A nanobody interface with methylmalonyl-CoA mutase

The target was a bacterial methylmalonyl-CoA mutase, a vitamin B12-dependent enzyme, of which this sequence may represent one domain. The site spanned helices, strands and loops, and mixed hydrophobic with charged residues.

Target sequence: MGVSAVVAALRGRKAIVTKLGMDAHWRGAIVVANALRDAGMDVVYLGHTVAAELAAVAVQEDPVLVGLSTLSGNHLTECASVMAAFREAGLDDVVVVAGGTIPPADRAKLLALGVDQVFGVGSPLTSIVDEVAALVTSRTGTP

Starting nanobody: DVQLVESGGGLVQPGGSLRLSCAASESIVSRYNMAWYRQGPGEQRELVAVIMVSGTTHYADSVKGRFTISRDNAKNMVYLLMSNLRPEDTAVYYCNRGLRGPWGQGTQVTVSS

In silico complex, binder last:
């Protein structure tokens, strides 16, 4: 199975992309949302939200992927709240990825919360899309 | 529902080794990042090690260089090889796919002279 076949598995699948926290100005979130749309996903971009509202939207939309944009300083608390809200809502199978200005030392801490992958500043957009496609395929099996 | 069964714990002297195993009821080991956590007496559950779906591993600073996480996707098993054990490694050890429920019973590791 080639790289293009893995990315093709995203077609028609739903994603939510959102910023967390106050004044999160990471432009990468909307760039990632557009790249996922270009790969064929139905992307719901929430702009700025909090954990409880995000979980409610995820229950309604039933996405295979949620992308979190967060900033250093609040990233651990915000992601912990999201993962707790998802657990309470029964969203155990959703792939959750996080990006933004996340200190490298905190990567393992986010993974421990159940976040499936962490993308740092400078991650190539094609690598993000490829890794997301691989995670979704592994989580849900081939459509 | 997913069931997780930890085993391989026991009483061991300082400097000793143990290999913990985690059997999962379904093929989740290849689909999720898997992790070992531990909880000492009166403490909160803390991360020990993570193995990513990709195979990449991460370790808590307190165990780096002494513990090795691994898995066998075909057998749906996750392992933790613990070497050079210290009294502070005494805890109940759990595996899971993040802090998601449900949890297994864990396996007790006791390091004592």
């Amino acid at each position: 199975m080639g790289v293009s076949a893995v990315v093709a598995a995203l077609r028609g699948r739903k994603a939510i992309v959102t910023k967390l926290g106050m004044d999160a100005h990471w432009r990468g979130a909307i760039v990632v949302a557009n790249a996922l749309r270009d790969a064929g996903m139905d992307v719901v971009y929430l702009g700025h939200t909090v954990a409880a509202e995000l979980a409610a939207v995820a229950v309604q939309e039933d996405p295979v992927l949620v992308g979190l944009s967060t900033l250093s300083g609040n990233h651990l608390t915000e992601c912990a709240s999201v993962m707790a809200a998802f657990r309470e809502a029964g969203l155990d199978d959703v792939v959750v990825v996080a990006g933004g200005t996340i200190p490298p030392a905190d990567r393992a801490k986010l993974l421990a919360l159940g976040v499936d992958q962490v993308f740092g500043v400078g991650s190539p957009l094609t690598s993000i899309v490829d890794e997301v496609a691989a995670l979704v395929t592994s989580r849900t099996g081939t459509p | 529902d997913v069931q997780l069964v930890e085993s391989g714990g026991g009483l061991v002297q300082p400097g000793g080794s143990l290999r913990l195993s985690c059997a999962a009821s379904e093929s989740i080991v290849s689909r999720y990042n898997m992790a070992w956590y531990r909880q000492g007496p009166g403490e909160q559950r803390e991360l020990v090690a993570v193995i990513m779906v990709s195979g990449t591993t991460h370790y808590a600073d307190s165990v780096k260089g002494r513990f090795t996480i691994s898995r066998d996707n075909a057998k749906n098993m996750v392992y933790l090889l613990m070497s050079n054990l210290r009294p502070e490694d005494t805890a109940v050890y759990y595996c899971n796919r993040g802090l998601r429920g449900p949890w297994g019973q864990g396996t007790q590791v006791t390091v004592s002279s």

All structures and outcomes were computed, and none was confirmed by experiment. Residues are numbered sequentially along each chain, without an antibody numbering scheme. Each mutant was made from the best design so far and compared with it, and every swap was in the nanobody.

1. Y32L replaced a CDR1 tyrosine that hydrogen-bonded to the target's Asp93 and rested against its Arg139. With this swap, the binder was predicted to grip far worse. No reliable pose emerged, but leucine may have lacked the flat ring needed to lie against the arginine.

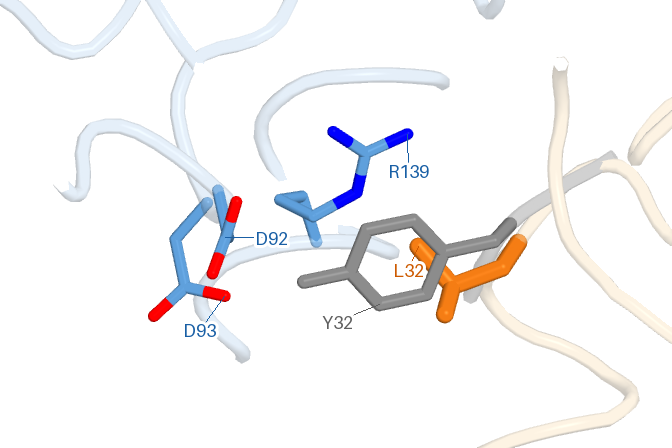
Y32L laid onto the earlier pose near target Asp92, Asp93 and Arg139, with the old side chain gray, the new one orange and target residues blue, as in every close-up. The close-ups each come from a single predicted structure, whose polar contacts are dashed; a bond that most other predictions lack is treated as absent in the text.

2. V53Y changed a CDR2 valine that contacted the target's Leu135. The predicted binding verdict was unfavorable. The complex could not be modelled with confidence, though a large ring may have been hard to accommodate beside this helix.

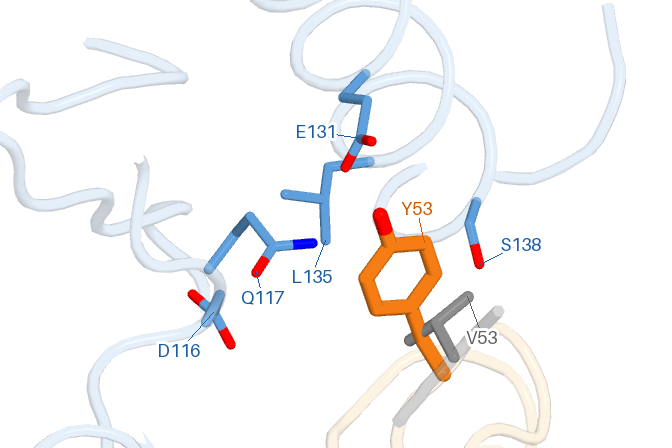
V53Y with target Asp116, Gln117, Glu131, Leu135 and Ser138.

3. V53I lengthened the same valine, beside target Leu135, by one carbon. This mutant was predicted to bind about as well as the best design so far and was not retained. Ile53 leaned on target Ser138 instead, apparently trading one modest contact for another.

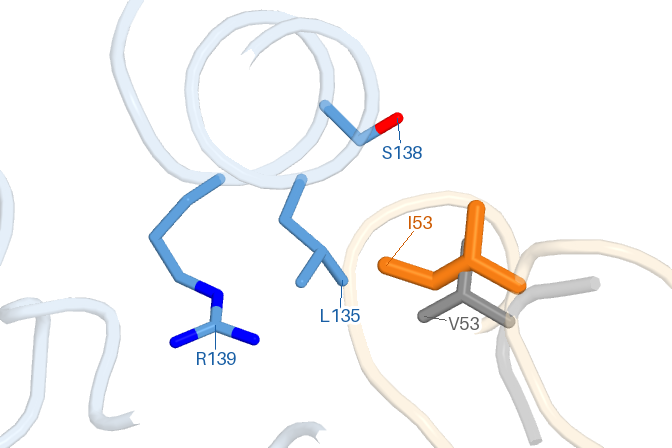
V53I with target Leu135, Ser138 and Arg139.

4. M52Q replaced a CDR2 methionine lying against the target's Leu111 and Gln117. With glutamine, the predicted grip improved, and the swap was carried forward. Gln52 kept the leucine contact and hydrogen-bonded to Gln117, while binder Arg100 gained a bond to the backbone of target Val94. An amide of similar length probably suited this partly greasy, partly polar surface.

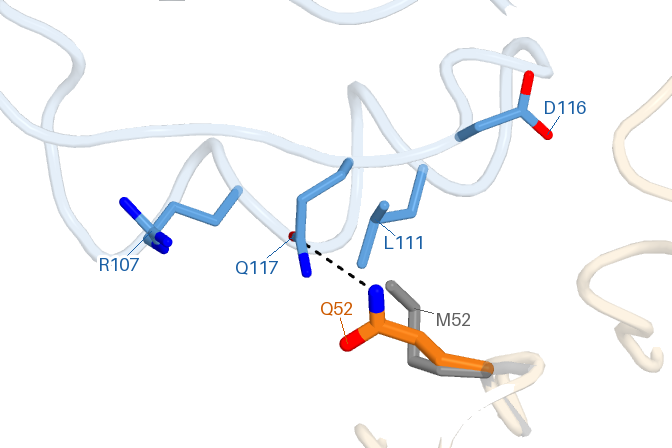
M52Q with target Arg107, Leu111, Asp116 and Gln117.

5. G98S added a side chain to a CDR3 glycine that only grazed the target from Leu111 to Gly114. The computed verdict on binding was unfavorable. Yet Ser98 hydrogen-bonded to the backbone of target Leu111, touched Ala112 and paired backbones with Gly114, so the contacts did not explain the decline.

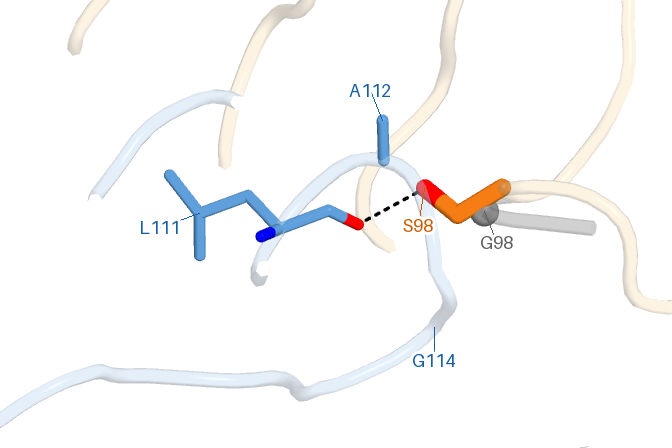
G98S with target Leu111, Ala112 and Gly114.

6. R100K altered a CDR3 arginine that hydrogen-bonded to the target backbone at Asp92, Val94 and Gly114 and formed a salt bridge with Asp116, despite the nearby positive charge of Arg139. The mutant was a worse predicted binder than the best design so far. Lys100 kept only the Asp92 bond and the unfavorable neighbor. Its amine presumably could not span the acceptors reached by arginine's broad guanidinium group.

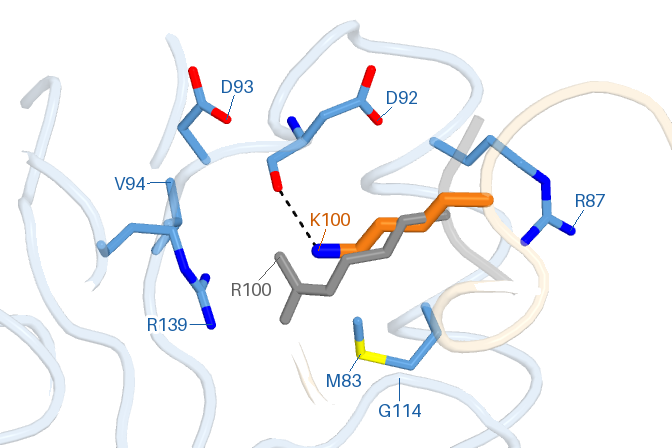
R100K with target Met83, Arg87, Asp92, Asp93, Val94, Gly114 and Arg139.

7. Y32R and R97L together replaced the tyrosine at target Asp93 and Arg139 and a CDR3 arginine that brushed target Asp92 and Asp93. With both swaps, the modelled grip was weaker. Arg32 formed a salt bridge with Asp93 and bonded to the Asp92 backbone, but brought positive charge against Arg139. Leu97 found no lasting partner, and binder Arg100 lost its bonds to Asp92 and Val94. Either swap could have been responsible.

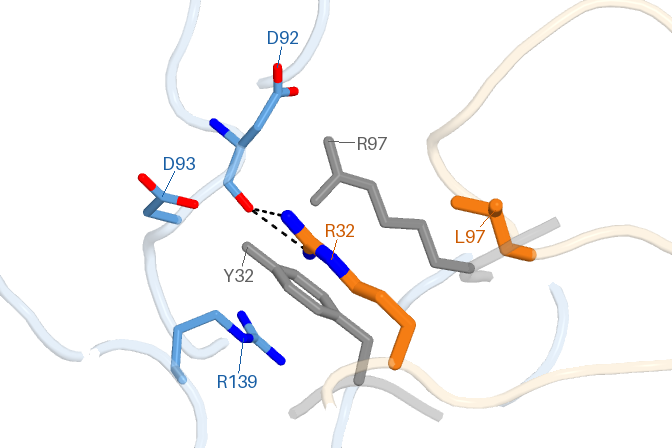
Y32R and R97L with target Asp92, Asp93 and Arg139.

8. L99A shortened a CDR3 leucine that touched the target's Leu113 and hydrogen-bonded through its backbone to Arg87. The predicted verdict was strongly favorable, and the swap was kept. Ala99 preserved both contacts, while target Asp92 gained a backbone hydrogen bond from binder Tyr32 and a salt bridge from binder Arg97. Removing bulk may have let the loops settle closer.

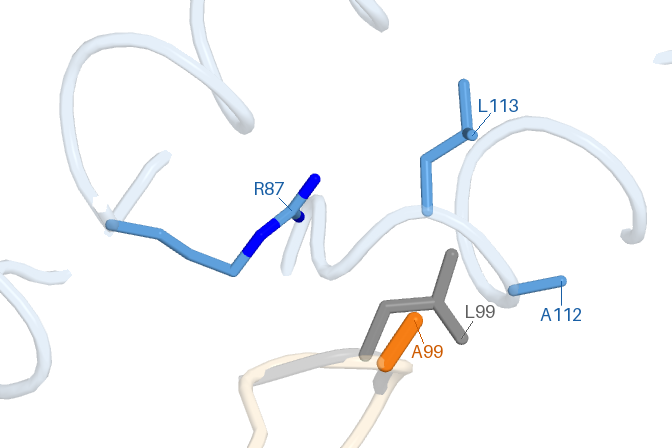
L99A with target Arg87, Ala112 and Leu113.

9. R100K was tried again, now beside Ala99, with the arginine still engaging target Asp92, Val94, Gly114 and Asp116. The mutant was predicted to bind far worse than the best design so far. Lys100 retained only its proximity to target Arg139. Binder Tyr32 and Arg97 also released Asp92, and Ala99 left Leu113, suggesting that Arg100 held its neighbors in place.

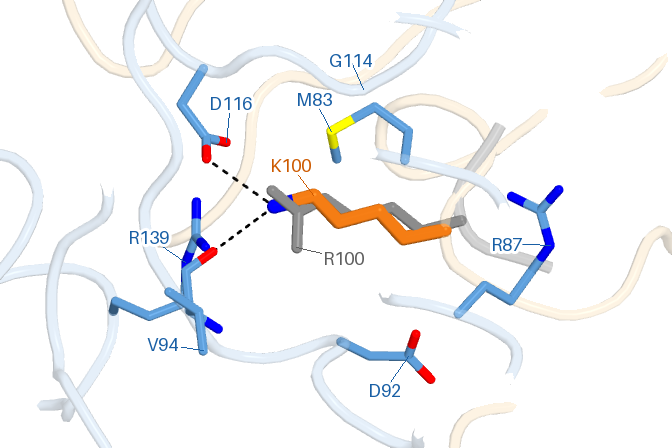
R100K with target Met83, Arg87, Asp92, Val94, Gly114, Asp116 and Arg139.

10. S30R and R97K changed a CDR1 serine that skimmed target Ser138 and the arginine paired with target Asp92. With these swaps, the expected grip was about the same, and neither was adopted. Arg30 reached the target's terminal Pro143, and Lys97 formed a salt bridge with Asp93 instead. Gains and losses elsewhere may have balanced, and this acidic loop seemed to accept either basic residue.

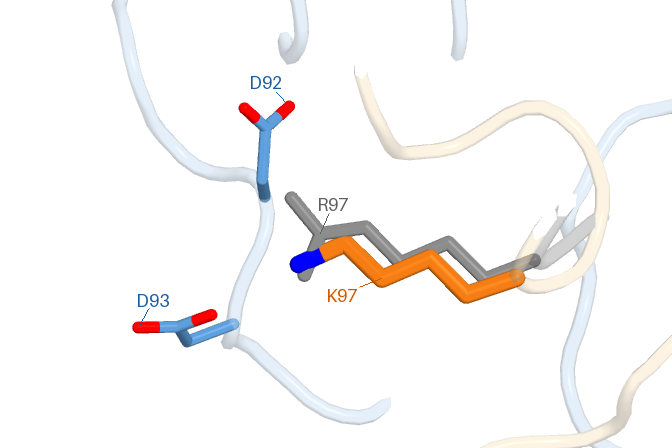
R97K with target Asp92 and Asp93.

11. G98D replaced the glycine whose backbone now bonded to that of target Gly114. The binding verdict was computed to be unfavorable. Asp98 touched Gly114 without that bond, while binder Ala99 lost target Leu113 and Arg100 lost target Val94. A carboxylate was probably ill suited to a stretch offering backbone carbonyls and nonpolar side chains.

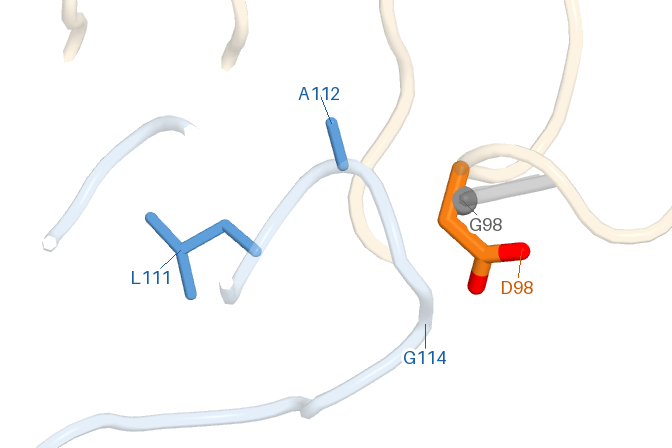
G98D with target Leu111, Ala112 and Gly114.

12. V53P put proline in place of the valine against target Leu135. The mutant was a much poorer predicted binder than the best design so far. Pro53 lost that contact and scarcely reached target Ser138. Although binder Ser30 and Asn33 gained hydrogen bonds, proline's rigid backbone may have distorted CDR2.

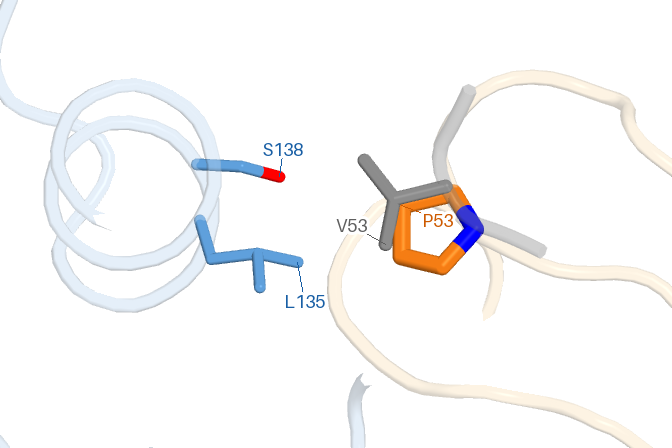
V53P with target Leu135 and Ser138.

13. V50N changed a CDR2 valine then in only light contact with target Leu111. With asparagine, the binder was predicted to grip far worse. No dependable pose was obtained, but a polar amide may have fitted badly in these hydrophobic surroundings.

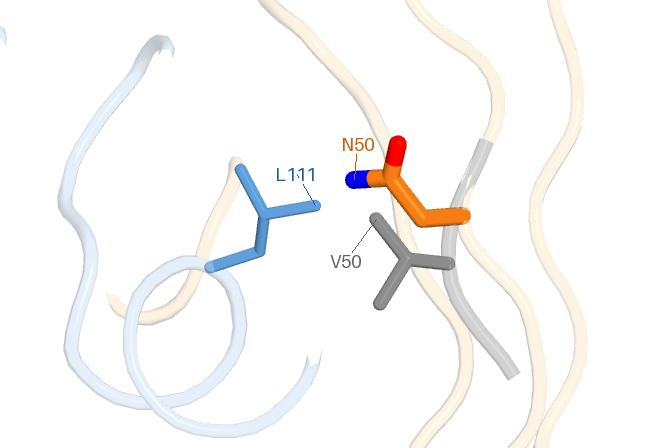
V50N with target Leu111.

14. Y32F and A99F removed the hydroxyl from the tyrosine contacting target Asp92, Asp93 and Arg139, and enlarged the alanine at target Arg87 and Leu113. The predicted verdict was strongly unfavorable. Phe32 stayed against Arg139 without the hydrogen bonds, and Phe99 touched Leu113 but lost the bond to Arg87. Crowding at position 99 would agree with the L99A result, although the swaps were not tested separately.

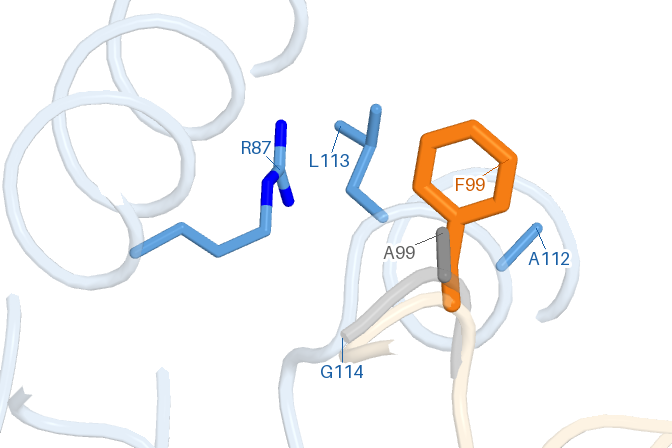
A99F with target Arg87, Ala112, Leu113 and Gly114.

15. V50G removed the valine side chain at the edge of target Leu111. This mutant was expected to bind far worse than the best design so far. Gly50 made no consistent target contact. Losing so light a touch hardly explained the drop, so the valine may also have supported the surrounding binder surface.

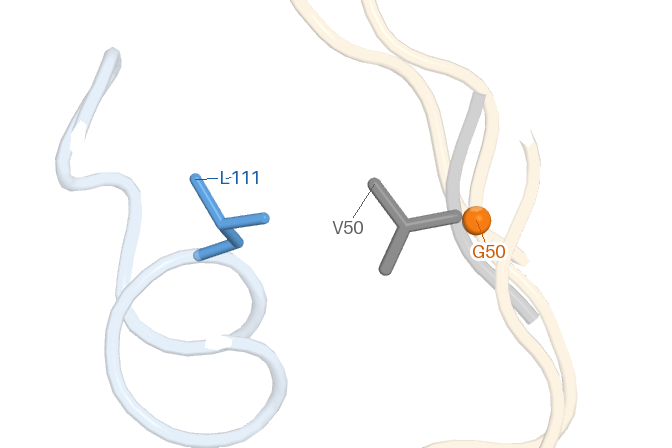
V50G with target Leu111.

16. I in place of R at position 100, the swap R100I, replaced the arginine linking target Asp92, Val94, Gly114 and Asp116 with a hydrophobic residue. The modelled grip became far weaker. Ile100 lay against target Ala84 instead, and binder Arg97 took over from Ala99 in bonding to target Arg87. CDR3 appeared to shift once its polar anchor was gone.

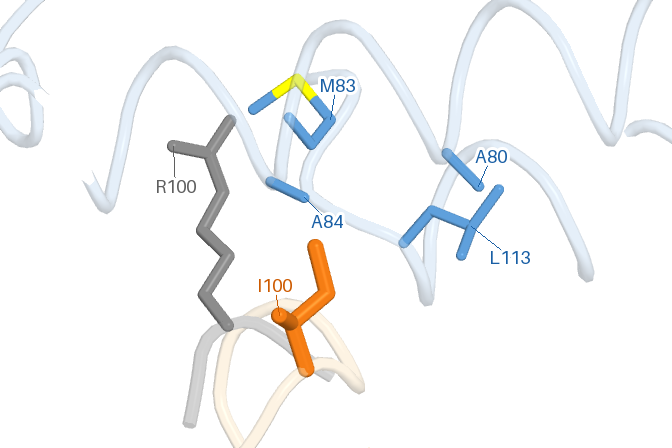
R100I, with the old binder laid onto the new pose, near target Ala80, Met83, Ala84 and Leu113.

17. Y32F and G98S combined changes to the tyrosine at target Asp92, Asp93 and Arg139 and the glycine bonded to target Gly114. The predicted binding verdict was favorable, and both were kept. Phe32 rested on Asp93 and Arg139, Ser98 preserved the backbone bond, and binder Arg97 added a salt bridge with Asp93. Removing the hydroxyl may have freed that aspartate for the arginine. Neither swap could be credited alone, and the earlier decline with G98S, made beside Tyr32 and Leu99, suggested that context mattered.

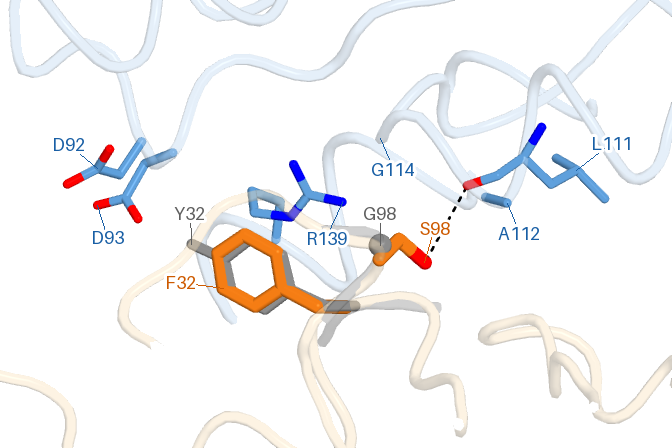
Y32F and G98S with target Asp92, Asp93, Leu111, Ala112, Gly114 and Arg139.

The best design overall carried Y32F, M52Q, G98S and L99A. It had a confidently modelled interface and was predicted to bind far better than the starting nanobody.

Final sequence: DVQLVESGGGLVQPGGSLRLSCAASESIVSRFNMAWYRQGPGEQRELVAVIQVSGTTHYADSVKGRFTISRDNAKNMVYLLMSNLRPEDTAVYYCNRSARGPWGQGTQVTVSS

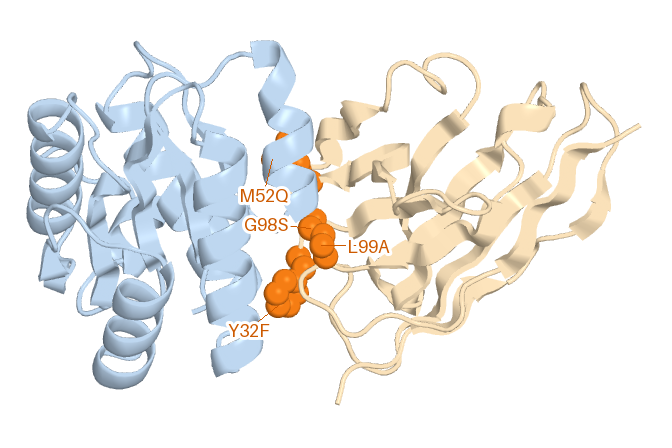
The final complex, with the target pale blue, the binder pale orange and the side chains that differ from the start as orange spheres.

For this target, the predictions favored a CDR3 with arginine at position 100 to engage the target backbone and Asp116, a basic residue at 97 facing Asp92 and Asp93, and a small alanine at 99. Position 98 needed to keep its backbone bond to target Gly114, as glycine or, in the final context, serine did. In CDR1, an aromatic ring at 32 was preferred against target Arg139, alongside the unchanged Arg31 and Asn33.

Binder Tyr37, Leu47, Val50 and His58 covered the target helix bearing Ala108, Leu111 and Ala112. Beside them, the predictions favored glutamine at 52, which finally touched Leu111 and bonded to the Asp116 backbone, and valine or isoleucine at 53. They argued against leucine at 32, asparagine or glycine at 50, tyrosine or proline at 53, aspartate at 98, bulk at 99, and replacing Arg100, even with lysine.